The target is the large ribosomal subunit protein bL17 from Bacteria, and the binder is a nanobody.

Target sequence: MPRPRKGKRLGGSASHQKAILSNLTEALIWDEQITTTLTKAKVLRPYAEKIITKARRGDLHSRRLVLRHLSDLEVITKLFDEIAPRYKERPGGYTRIVKLGPRRGDNAEMAMIELV

Starting binder sequence: DVQLVESGGGLVQPGGSLRLSCAASGRDFSDDAMGWFRQAPGKEREFVVAINDDVITKDAVSLEGRFTISRDNAKNTVYLQINSLRPEDTAVYYCASSARRGFPKLNREDSYDYWGQGTLVTVSS

Co-folded model of the target and the binder:
Amino acid sequence: MPRPRKGKRLGGSASHQKAILSNLTEALIWDEQITTTLTKAKVLRPYAEKIITKARRGDLHSRRLVLRHLSDLEVITKLFDEIAPRYKERPGGYTRIVKLGPRRGDNAEMAMIELV
Amino acid sequence: DVQLVESGGGLVQPGGSLRLSCAASGRDFSDDAMGWFRQAPGKEREFVVAINDDVITKDAVSLEGRFTISRDNAKNTVYLQINSLRPEDTAVYYCASSARRGFPKLNREDSYDYWGQGTLVTVSS
């Protein structure tokens, strides 16, 4: 049976992709606005928004779920104490992507992703 | 034996541009996060912009589109392009690097392991 492929990939193995997404999510939560490639921003958005949705619950179970994805305790504290409370009346759509065009050098398409 | 050396500072007129360079030596810095900070006379040193891999983080004030970070891993060098210079941009500009694994908080000075000695940018009025 051919191996099914789900969602976008950032290259490499699934655990490498998860490590990249975890680091990007922590950067987004900490800085609230980052610039990266459009490809990374598009893959990051649904991953980060699922984590924010879990954090909106605010209970111990949701903290354990978030710890499966994030490791920096200061970032996690910011997520639960500052970020998630902003969205208690908002069931989704916590991020915005703005296309910035190609960067010089390799012409990679760049984007800004931010918390709304 | 790690060393970071900033260059490219000088006296410029308002509205002008400068490109600052930070030459790294002692090892390969391709995997390091690199940041720029500045310290105006009589003020605390403040974060300007950083790059980690292809992720860029900027201070909100400096993001008026005037500051651009880039890196050239073949030359082990990071750059700061400053456009539309204003008198308030007058400062000593510092380059810093972080070799930490995982996510360093790039807007914090304590995230960086090595620092250059700085290059002075003066914008005349």
């Amino acid at each position: 049976m051919p191996r099914p492929r789900k969602g976008k990939r950032l290259g490499g193995s699934a655990s490498h992709q998860k490590a990249i997404l975890s680091n990007l999510t922590e950067a987004l939560i900490w800085d609230e606005q980052i610039t990266t490639t459009l490809t990374k921003a598009k893959v990051l958005r649904p991953y980060a928004e699922k984590i924010i949705t879990k954090a909106r619950r605010g209970d111990l179970h949701s903290r354990r779920l978030v710890l499966r994805h994030l490791s920096d305790l200061e970032v996690i504290t910011k997520l639960f104490d500052e970020i998630a409370p902003r969205y208690k009346e908002r069931p989704g759509g916590y991020t915005r992507i703005v296309k910035l065009g190609p960067r010089r050098g390799d012409n990679a398409e760049m984007a800004m992703i931010e918390l709304v | 034996d790690v060393q970071l050396v900033e260059s490219g500072g000088g006296l410029v007129q308002p509205g002008g541009s400068l490109r600052l360079s930070c030459a790294a030596s002692g090892r390969d810095f391709s995997d390091d996060a690199m940041g720029w900070f500045r310290q105006a006379p009589g003020k605390e040193r403040e974060f300007v912009v950083a790059i980690n891999d292809d992720v860029i983080t900027k201070d909100a004030v400096s993001l008026e589109g005037r500051f651009t970070i880039s890196r050239d891993n073949a030359k082990n060098t990071v750059y700061l392009q400053i456009n539309s210079l204003r008198p308030e941009d007058t400062a000593v500009y510092y380059c810093a690097s972080s070799a930490r694994r995982g996510f360093p908080k790039l807007n914090r000075e304590d995230s960086y392991d090595y620092w250059g000695q700085g290059t002075l940018v003066t914008v005349s009025s």

Every structure and binding outcome described here was computed from predicted interfaces, and none has been measured. Residues are numbered sequentially along each chain.

The first mutant carried Lys105→Asn, in the binder's CDR3 loop. Swapping it in was predicted to leave a far weaker binder of the target, so the starting design remained the parent. In the parent, Lys105 packed against the target's Trp30 and Glu74 and formed salt bridges with Asp72 and Glu74. The model could not place the mutant reliably, so its new contacts are unknown. Asparagine is neutral, and losing the positive charge opposite two acids probably hurt.

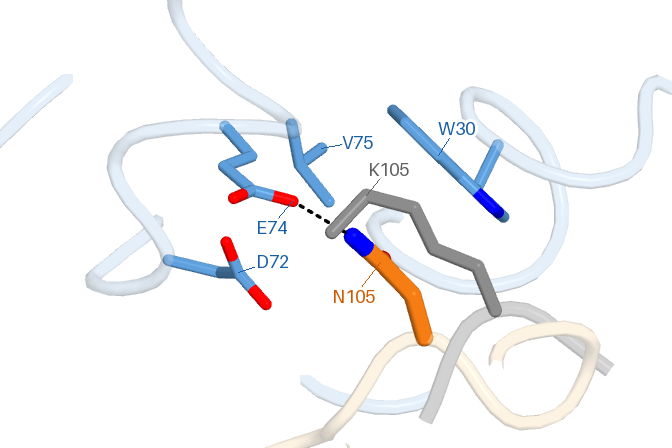
Lys105→Asn, with the old side chain in gray, the new one in orange and the target's Trp30, Asp72, Glu74 and Val75 in blue. Here and below, any dashes link polar atoms that lie close in one sampled model; the discussion ignores those that don't recur across predictions.

Next came Thr57→His + Lys105→Val, one mutation in CDR2 and one in CDR3. Predicted affinity for this mutant went down sharply, and the parent stayed. Thr57 had hydrogen-bonded to and packed on the target's Asp31, while Lys105 had made the salt bridges just described. No dependable placement emerged for either new side chain. Valine cannot pair with acids, which may explain part of the loss, but the two mutations were not separated.

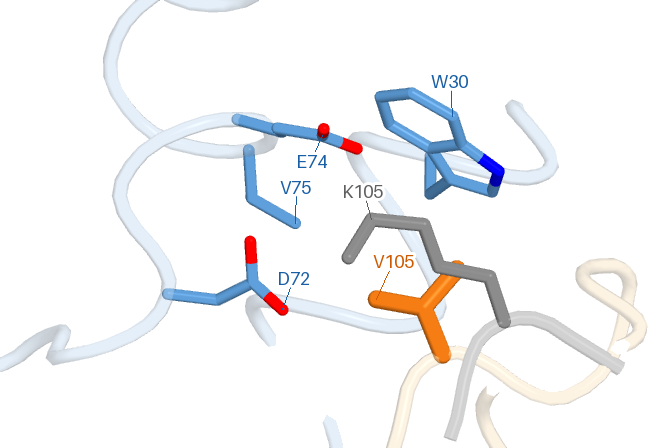
Lys105→Val beside the target's Trp30, Asp72, Glu74 and Val75.

The following mutant combined Thr57→Glu in CDR2 with Gly102→Ile in CDR3. Once both were considered, binding was expected to decrease greatly relative to the parent, which was kept. Thr57 sat against the target's Asp31, and Gly102 only grazed Asn23. The predicted pose was too uncertain to show what replaced those contacts. A glutamate facing Asp31 would set two negative charges against each other, a likely problem, though the isoleucine could have contributed.

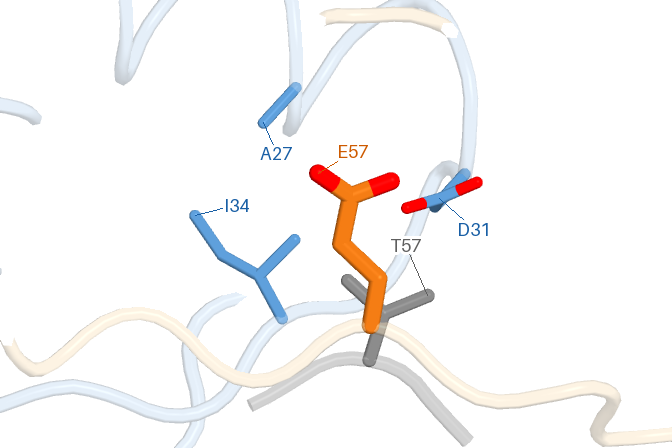
Thr57→Glu near the target's Ala27, Asp31 and Ile34.

Ile56→Lys + Arg108→Thr changed CDR2 and CDR3 together. This mutant's engagement with the target was predicted to fade badly, and the parent was retained. Ile56 had shared a backbone-to-backbone hydrogen bond with the target's Thr35, and Arg108 had formed a salt bridge with Glu74. With no trustworthy pose, neither position can be followed further. Threonine has no charge to offer Glu74, a plausible cost, but the pair cannot be untangled.

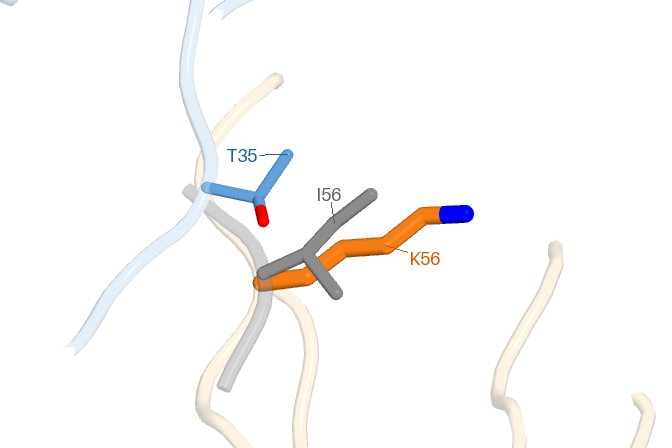
Ile56→Lys at the target's Thr35.

A single mutation, Phe103→Thr, was then made in CDR3. According to the prediction, it made the binder about as good at holding the target as before, so the parent was not replaced. Phe103 had packed on the target's Glu26, Ala27, Trp30 and Val75; Thr103 made no steady contact. The pose shifted, Lys105 lost its packing on Glu74, and Pro104 began packing on Glu26. That new contact may have partly offset the losses, and the large aromatic ring was evidently not essential in this model.

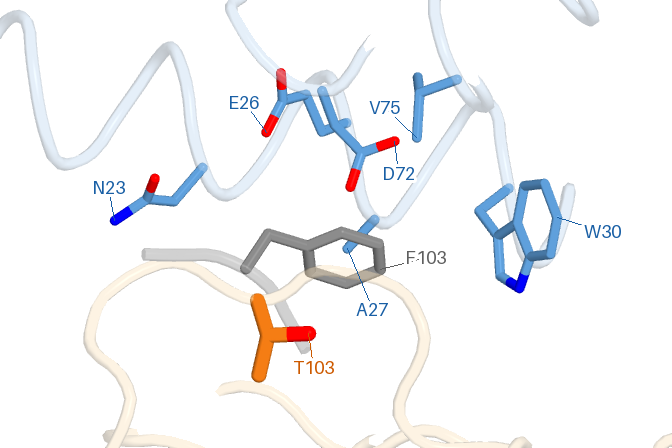
Phe103→Thr among the target's Asn23, Glu26, Ala27, Trp30, Asp72 and Val75.

Ile56→Tyr + Asn107→Arg came next. With both in place, the target was predicted to be engaged worse than by the parent, which was kept. Tyr56 preserved the backbone hydrogen bond with the target's Thr35 and added packing there. Arg107 gave up Asn107's hydrogen bond to Trp30 for packing and a salt bridge with Asp31. But the pose shifted: the binder's Asp53 lost its salt bridge with Lys40, and Phe103 lost its packing on Glu26 and Trp30. The gains probably did not cover these losses.

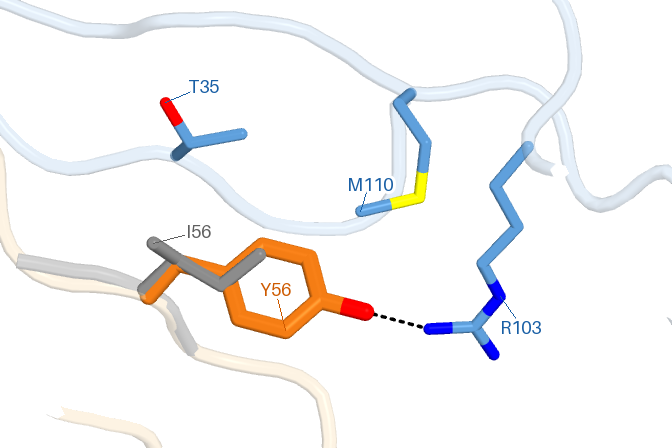
Ile56→Tyr beside the target's Thr35, Arg103 and Met110.

Lys105→Tyr returned to the CDR3 lysine. Swapping it in was predicted to leave a much weaker binder, and the parent stood. Lys105 had combined packing on Trp30 and Glu74 with salt bridges to Asp72 and Glu74. The mutant's own pose was unresolved. Tyrosine could in principle pack on a tryptophan, but it brings no positive charge for the two acids, which is the likeliest weakness.

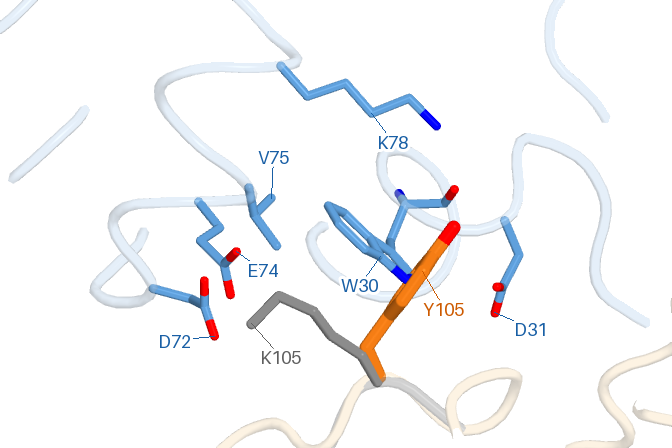
Lys105→Tyr, laid onto the earlier design's pose, with the target's Trp30, Asp31, Asp72, Glu74, Val75 and Lys78.

Another CDR3 mutant joined Phe103→Val to Lys105→Phe. Its predicted affinity went down steeply, so the parent was unchanged. Phe103's packing on the target's Glu26, Ala27, Trp30 and Val75 and Lys105's salt bridges were both at stake, and the model settled on no clear replacement for either. Phenylalanine, like the other uncharged residues tried at 105, cannot neutralize Asp72 or Glu74. That probably mattered, although the valine's share is unknown.

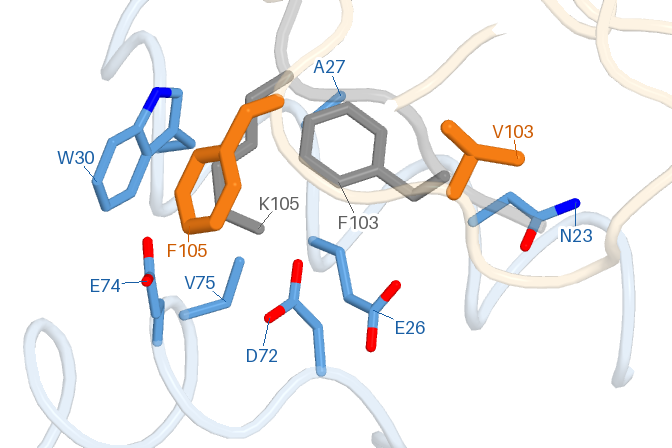
Phe103→Val and Lys105→Phe near the target's Asn23, Glu26, Ala27, Trp30, Asp72, Glu74 and Val75.

Phe103→Tyr + Lys105→Arg was a gentler pair on paper, keeping an aromatic ring and a positive charge. Once it was considered, binding was nevertheless expected to decrease greatly relative to the parent, which was retained. The same two CDR3 contact patches were affected, but the new pose was not credible enough to read. The contacts do not explain this result, and charge alone cannot account for it.

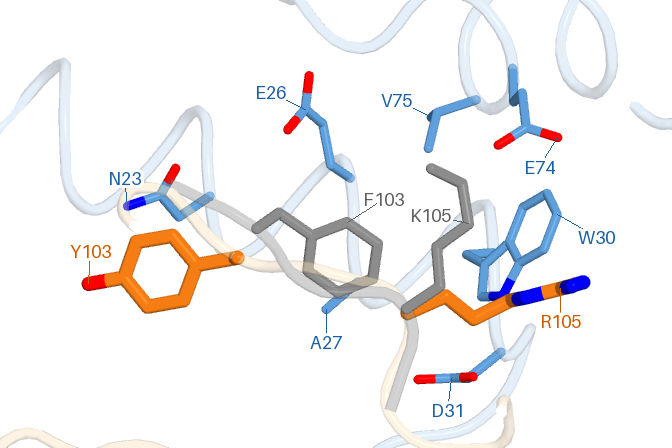
Phe103→Tyr and Lys105→Arg, laid onto the earlier design's pose, with the target's Asn23, Glu26, Ala27, Trp30, Asp31, Glu74 and Val75.

Thr57→Ile + Phe103→Val altered CDR2 and CDR3. This mutant's engagement with the target was predicted to intensify, and it became the new parent. Ile57 lost Thr57's hydrogen bond to Asp31 but still packed on that residue. Val103 had no steady target contact, while the neighboring Pro104 now packed on Glu26, Asp72 and Val75. Lys105 lost its packing on Glu74. Pro104's added contacts may have helped, but credit cannot be divided between the mutations.

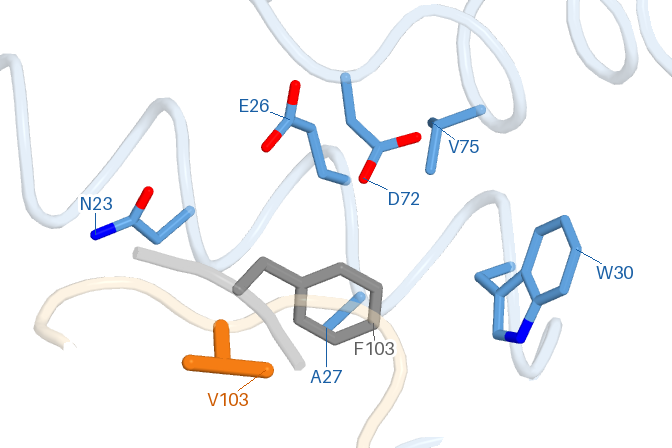
Phe103→Val beside the target's Asn23, Glu26, Ala27, Trp30, Asp72 and Val75.

On this new parent, Asp53→Arg + Ile56→Tyr changed two CDR2 residues. According to the prediction, they made the binder far worse at holding the target, and the parent was kept. Asp53 had formed a salt bridge with the target's Lys40, and Ile56 a backbone hydrogen bond with Thr35. The mutant's arrangement could not be resolved. Arginine would place a positive charge near Lys40, so repulsion is a reasonable suspicion, with tyrosine's part unsettled.

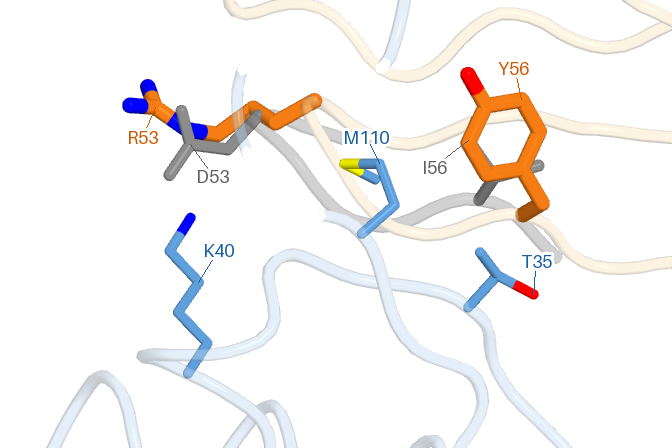
Ile56→Tyr and Asp53→Arg near the target's Thr35, Lys40 and Met110.

Gly102→Gln + Pro104→Ala followed in CDR3. With both in place, the target was predicted to be engaged about as well as by the parent, which therefore stayed. Gln102 brushed Asp72 where Gly102 had brushed Asn23. Ala104 kept packing on Glu26 and gained Ala27, but lost Asp72 and Val75. Val103 gained packing on Ala27, while Lys105 lost Val75. These modest exchanges plausibly balanced out.

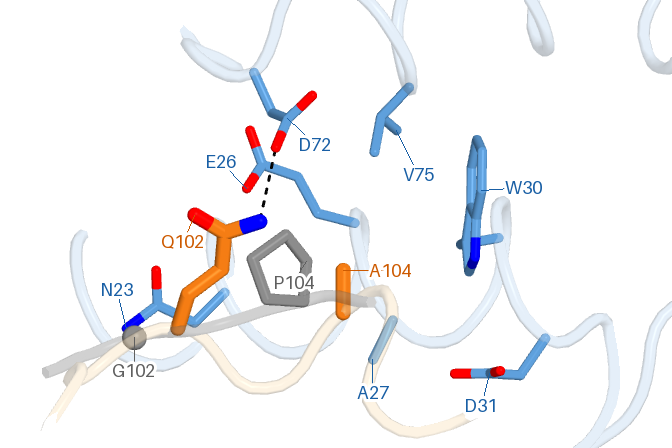
Pro104→Ala and Gly102→Gln near the target's Asn23, Glu26, Ala27, Trp30, Asp31, Asp72 and Val75.

Asn52→Lys + Pro104→Ala paired a CDR2 mutation with that same alanine. Swapping them in was predicted to leave a stronger binder, and this mutant became the parent. Neither Asn52 nor Lys52 touched the target steadily, and Ala104 kept only the packing on Glu26. Elsewhere, Val103 gained Leu24 and Ala27, and Ile56 packed on Thr35. In exchange, Asp53 lost its salt bridge with Lys40, Val55 its packing on Ile34, and Lys105 its packing on Val75. Val103's new nonpolar contacts may have helped, but neither mutation can be credited alone.

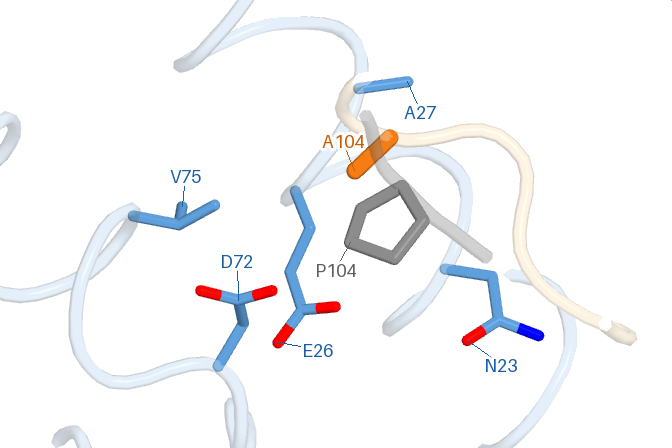
Pro104→Ala beside the target's Asn23, Glu26, Ala27, Asp72 and Val75.

Val103→Tyr was tested alone in CDR3. Predicted affinity for this mutant went up, making it the new parent. Val103 had packed on the target's Leu24 and Ala27; Tyr103 packed on Asn23 and Leu24 instead. Tyrosine's larger aromatic surface, with a polar hydroxyl, probably suits this mixed polar and nonpolar spot better than valine.

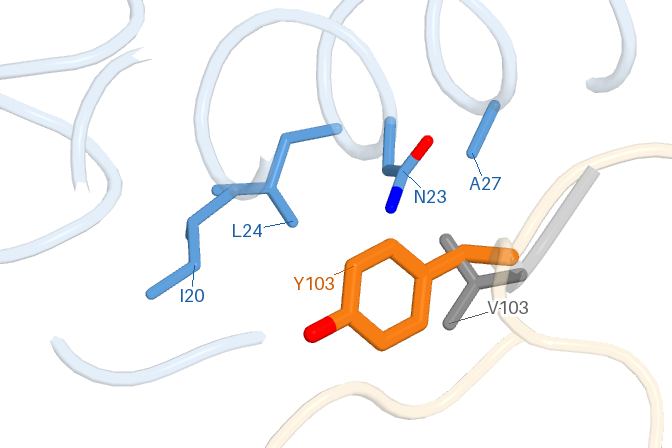
Val103→Tyr near the target's Ile20, Asn23, Leu24 and Ala27.

The next mutant carried Val55→His in CDR2 and Tyr103→Met in CDR3. Once both were considered, binding was expected to decrease greatly relative to the parent, which remained. Val55 had only skimmed the target's Leu24, Thr35 and Thr36, whereas Tyr103 had packed on Asn23 and Leu24. No reliable pose showed what followed. Losing the tyrosine's aromatic ring may have contributed, but the histidine is not ruled out.

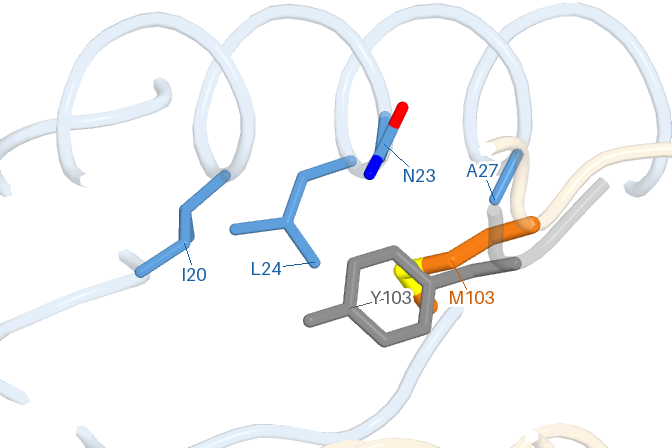
Tyr103→Met beside the target's Ile20, Asn23, Leu24 and Ala27.

Ala99→Leu + Gly102→Gln made two CDR3 changes. This mutant's engagement with the target was predicted to intensify, and it became the parent. Position 99 had no steady target contact before or after, and Gln102, like Gly102, merely grazed Asn23. What changed was nearby: the backbones of Arg101 and Tyr103 each gained a hydrogen bond to Asn23. The mutations may have helped the loop adopt that arrangement, but which one mattered is unknown.

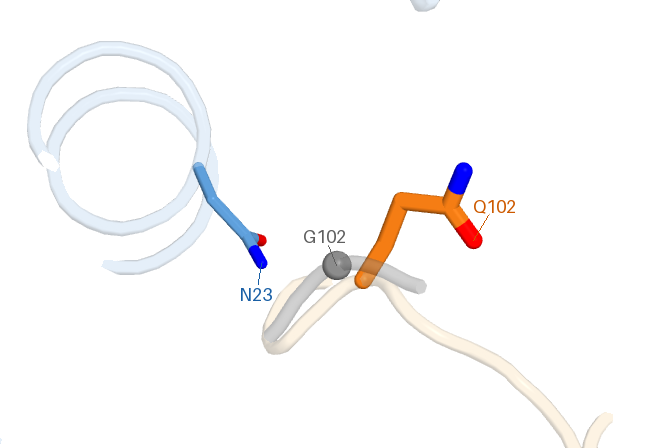
Gly102→Gln at the target's Asn23.

Ile57→Trp + Ala104→Val altered CDR2 and CDR3. According to the prediction, they made the binder far worse at holding the target, and the parent was kept. Ile57 had packed on the target's Asp31 and Ile34, and Ala104 on Glu26 and Trp30. The new side chains could not be placed with confidence. Both are bulkier, so crowding is possible, though unproven.

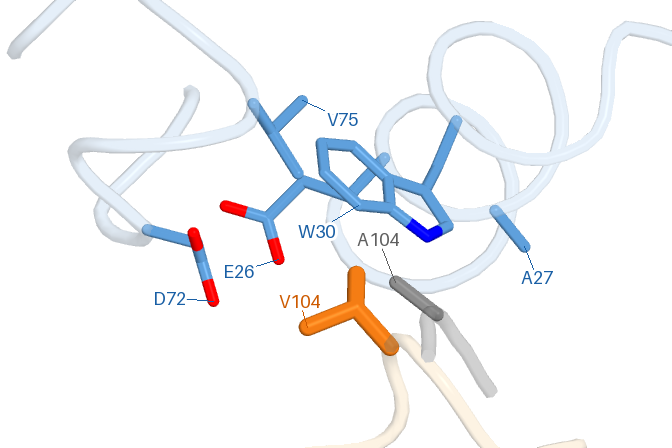
Ala104→Val near the target's Glu26, Ala27, Trp30, Asp72 and Val75.

The best design overall was therefore the Ala99→Leu + Gly102→Gln mutant, predicted to bind far better than the starting design. Relative to that start, it carries Asn52→Lys, Thr57→Ile, Ala99→Leu, Gly102→Gln, Phe103→Tyr and Pro104→Ala.

Final binder sequence: DVQLVESGGGLVQPGGSLRLSCAASGRDFSDDAMGWFRQAPGKEREFVVAIKDDVIIKDAVSLEGRFTISRDNAKNTVYLQINSLRPEDTAVYYCASSLRRQYAKLNREDSYDYWGQGTLVTVSS

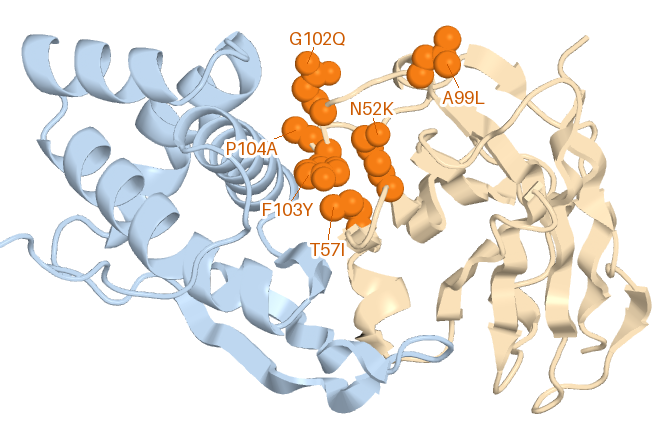
The whole final complex, with the target in pale blue, the binder in pale orange and the side chains that differ from the start as orange spheres.

For this target, the predictions favor a binder that keeps lysine at 105, packed on Trp30 and paired with Asp72 and Glu74. Every replacement tried there fared far worse, including arginine, although that one was tested only alongside another mutation. Arg108 similarly pairs with Glu74, and Asn107 hydrogen-bonds to Trp30; both are sensible to keep, though their replacements were tested only in pairs.

Position 103 depends on its surroundings. Threonine roughly matched phenylalanine early on, but tyrosine beat valine once the loop had changed, packing on Asn23 and Leu24. At 104, the final alanine packs on Glu26 and Trp30; valine there is doubtful.

In CDR2, Ile56 meets Thr35 through its backbone and side chain, Asp54 pairs with Lys40 and hydrogen-bonds to Thr36, and Ile57 packs on Asp31 and Ile34. At 57, a modest nonpolar side chain looks suitable, while an acid facing Asp31 is best avoided. The salt bridge from Asp53 to Lys40 seems dispensable, since a better design lost it, but arginine there is a risk. Finally, residues that scarcely touch the target, such as 52, 99 and 102, still deserve attention: mutants that changed them were predicted to improve, though always in combination.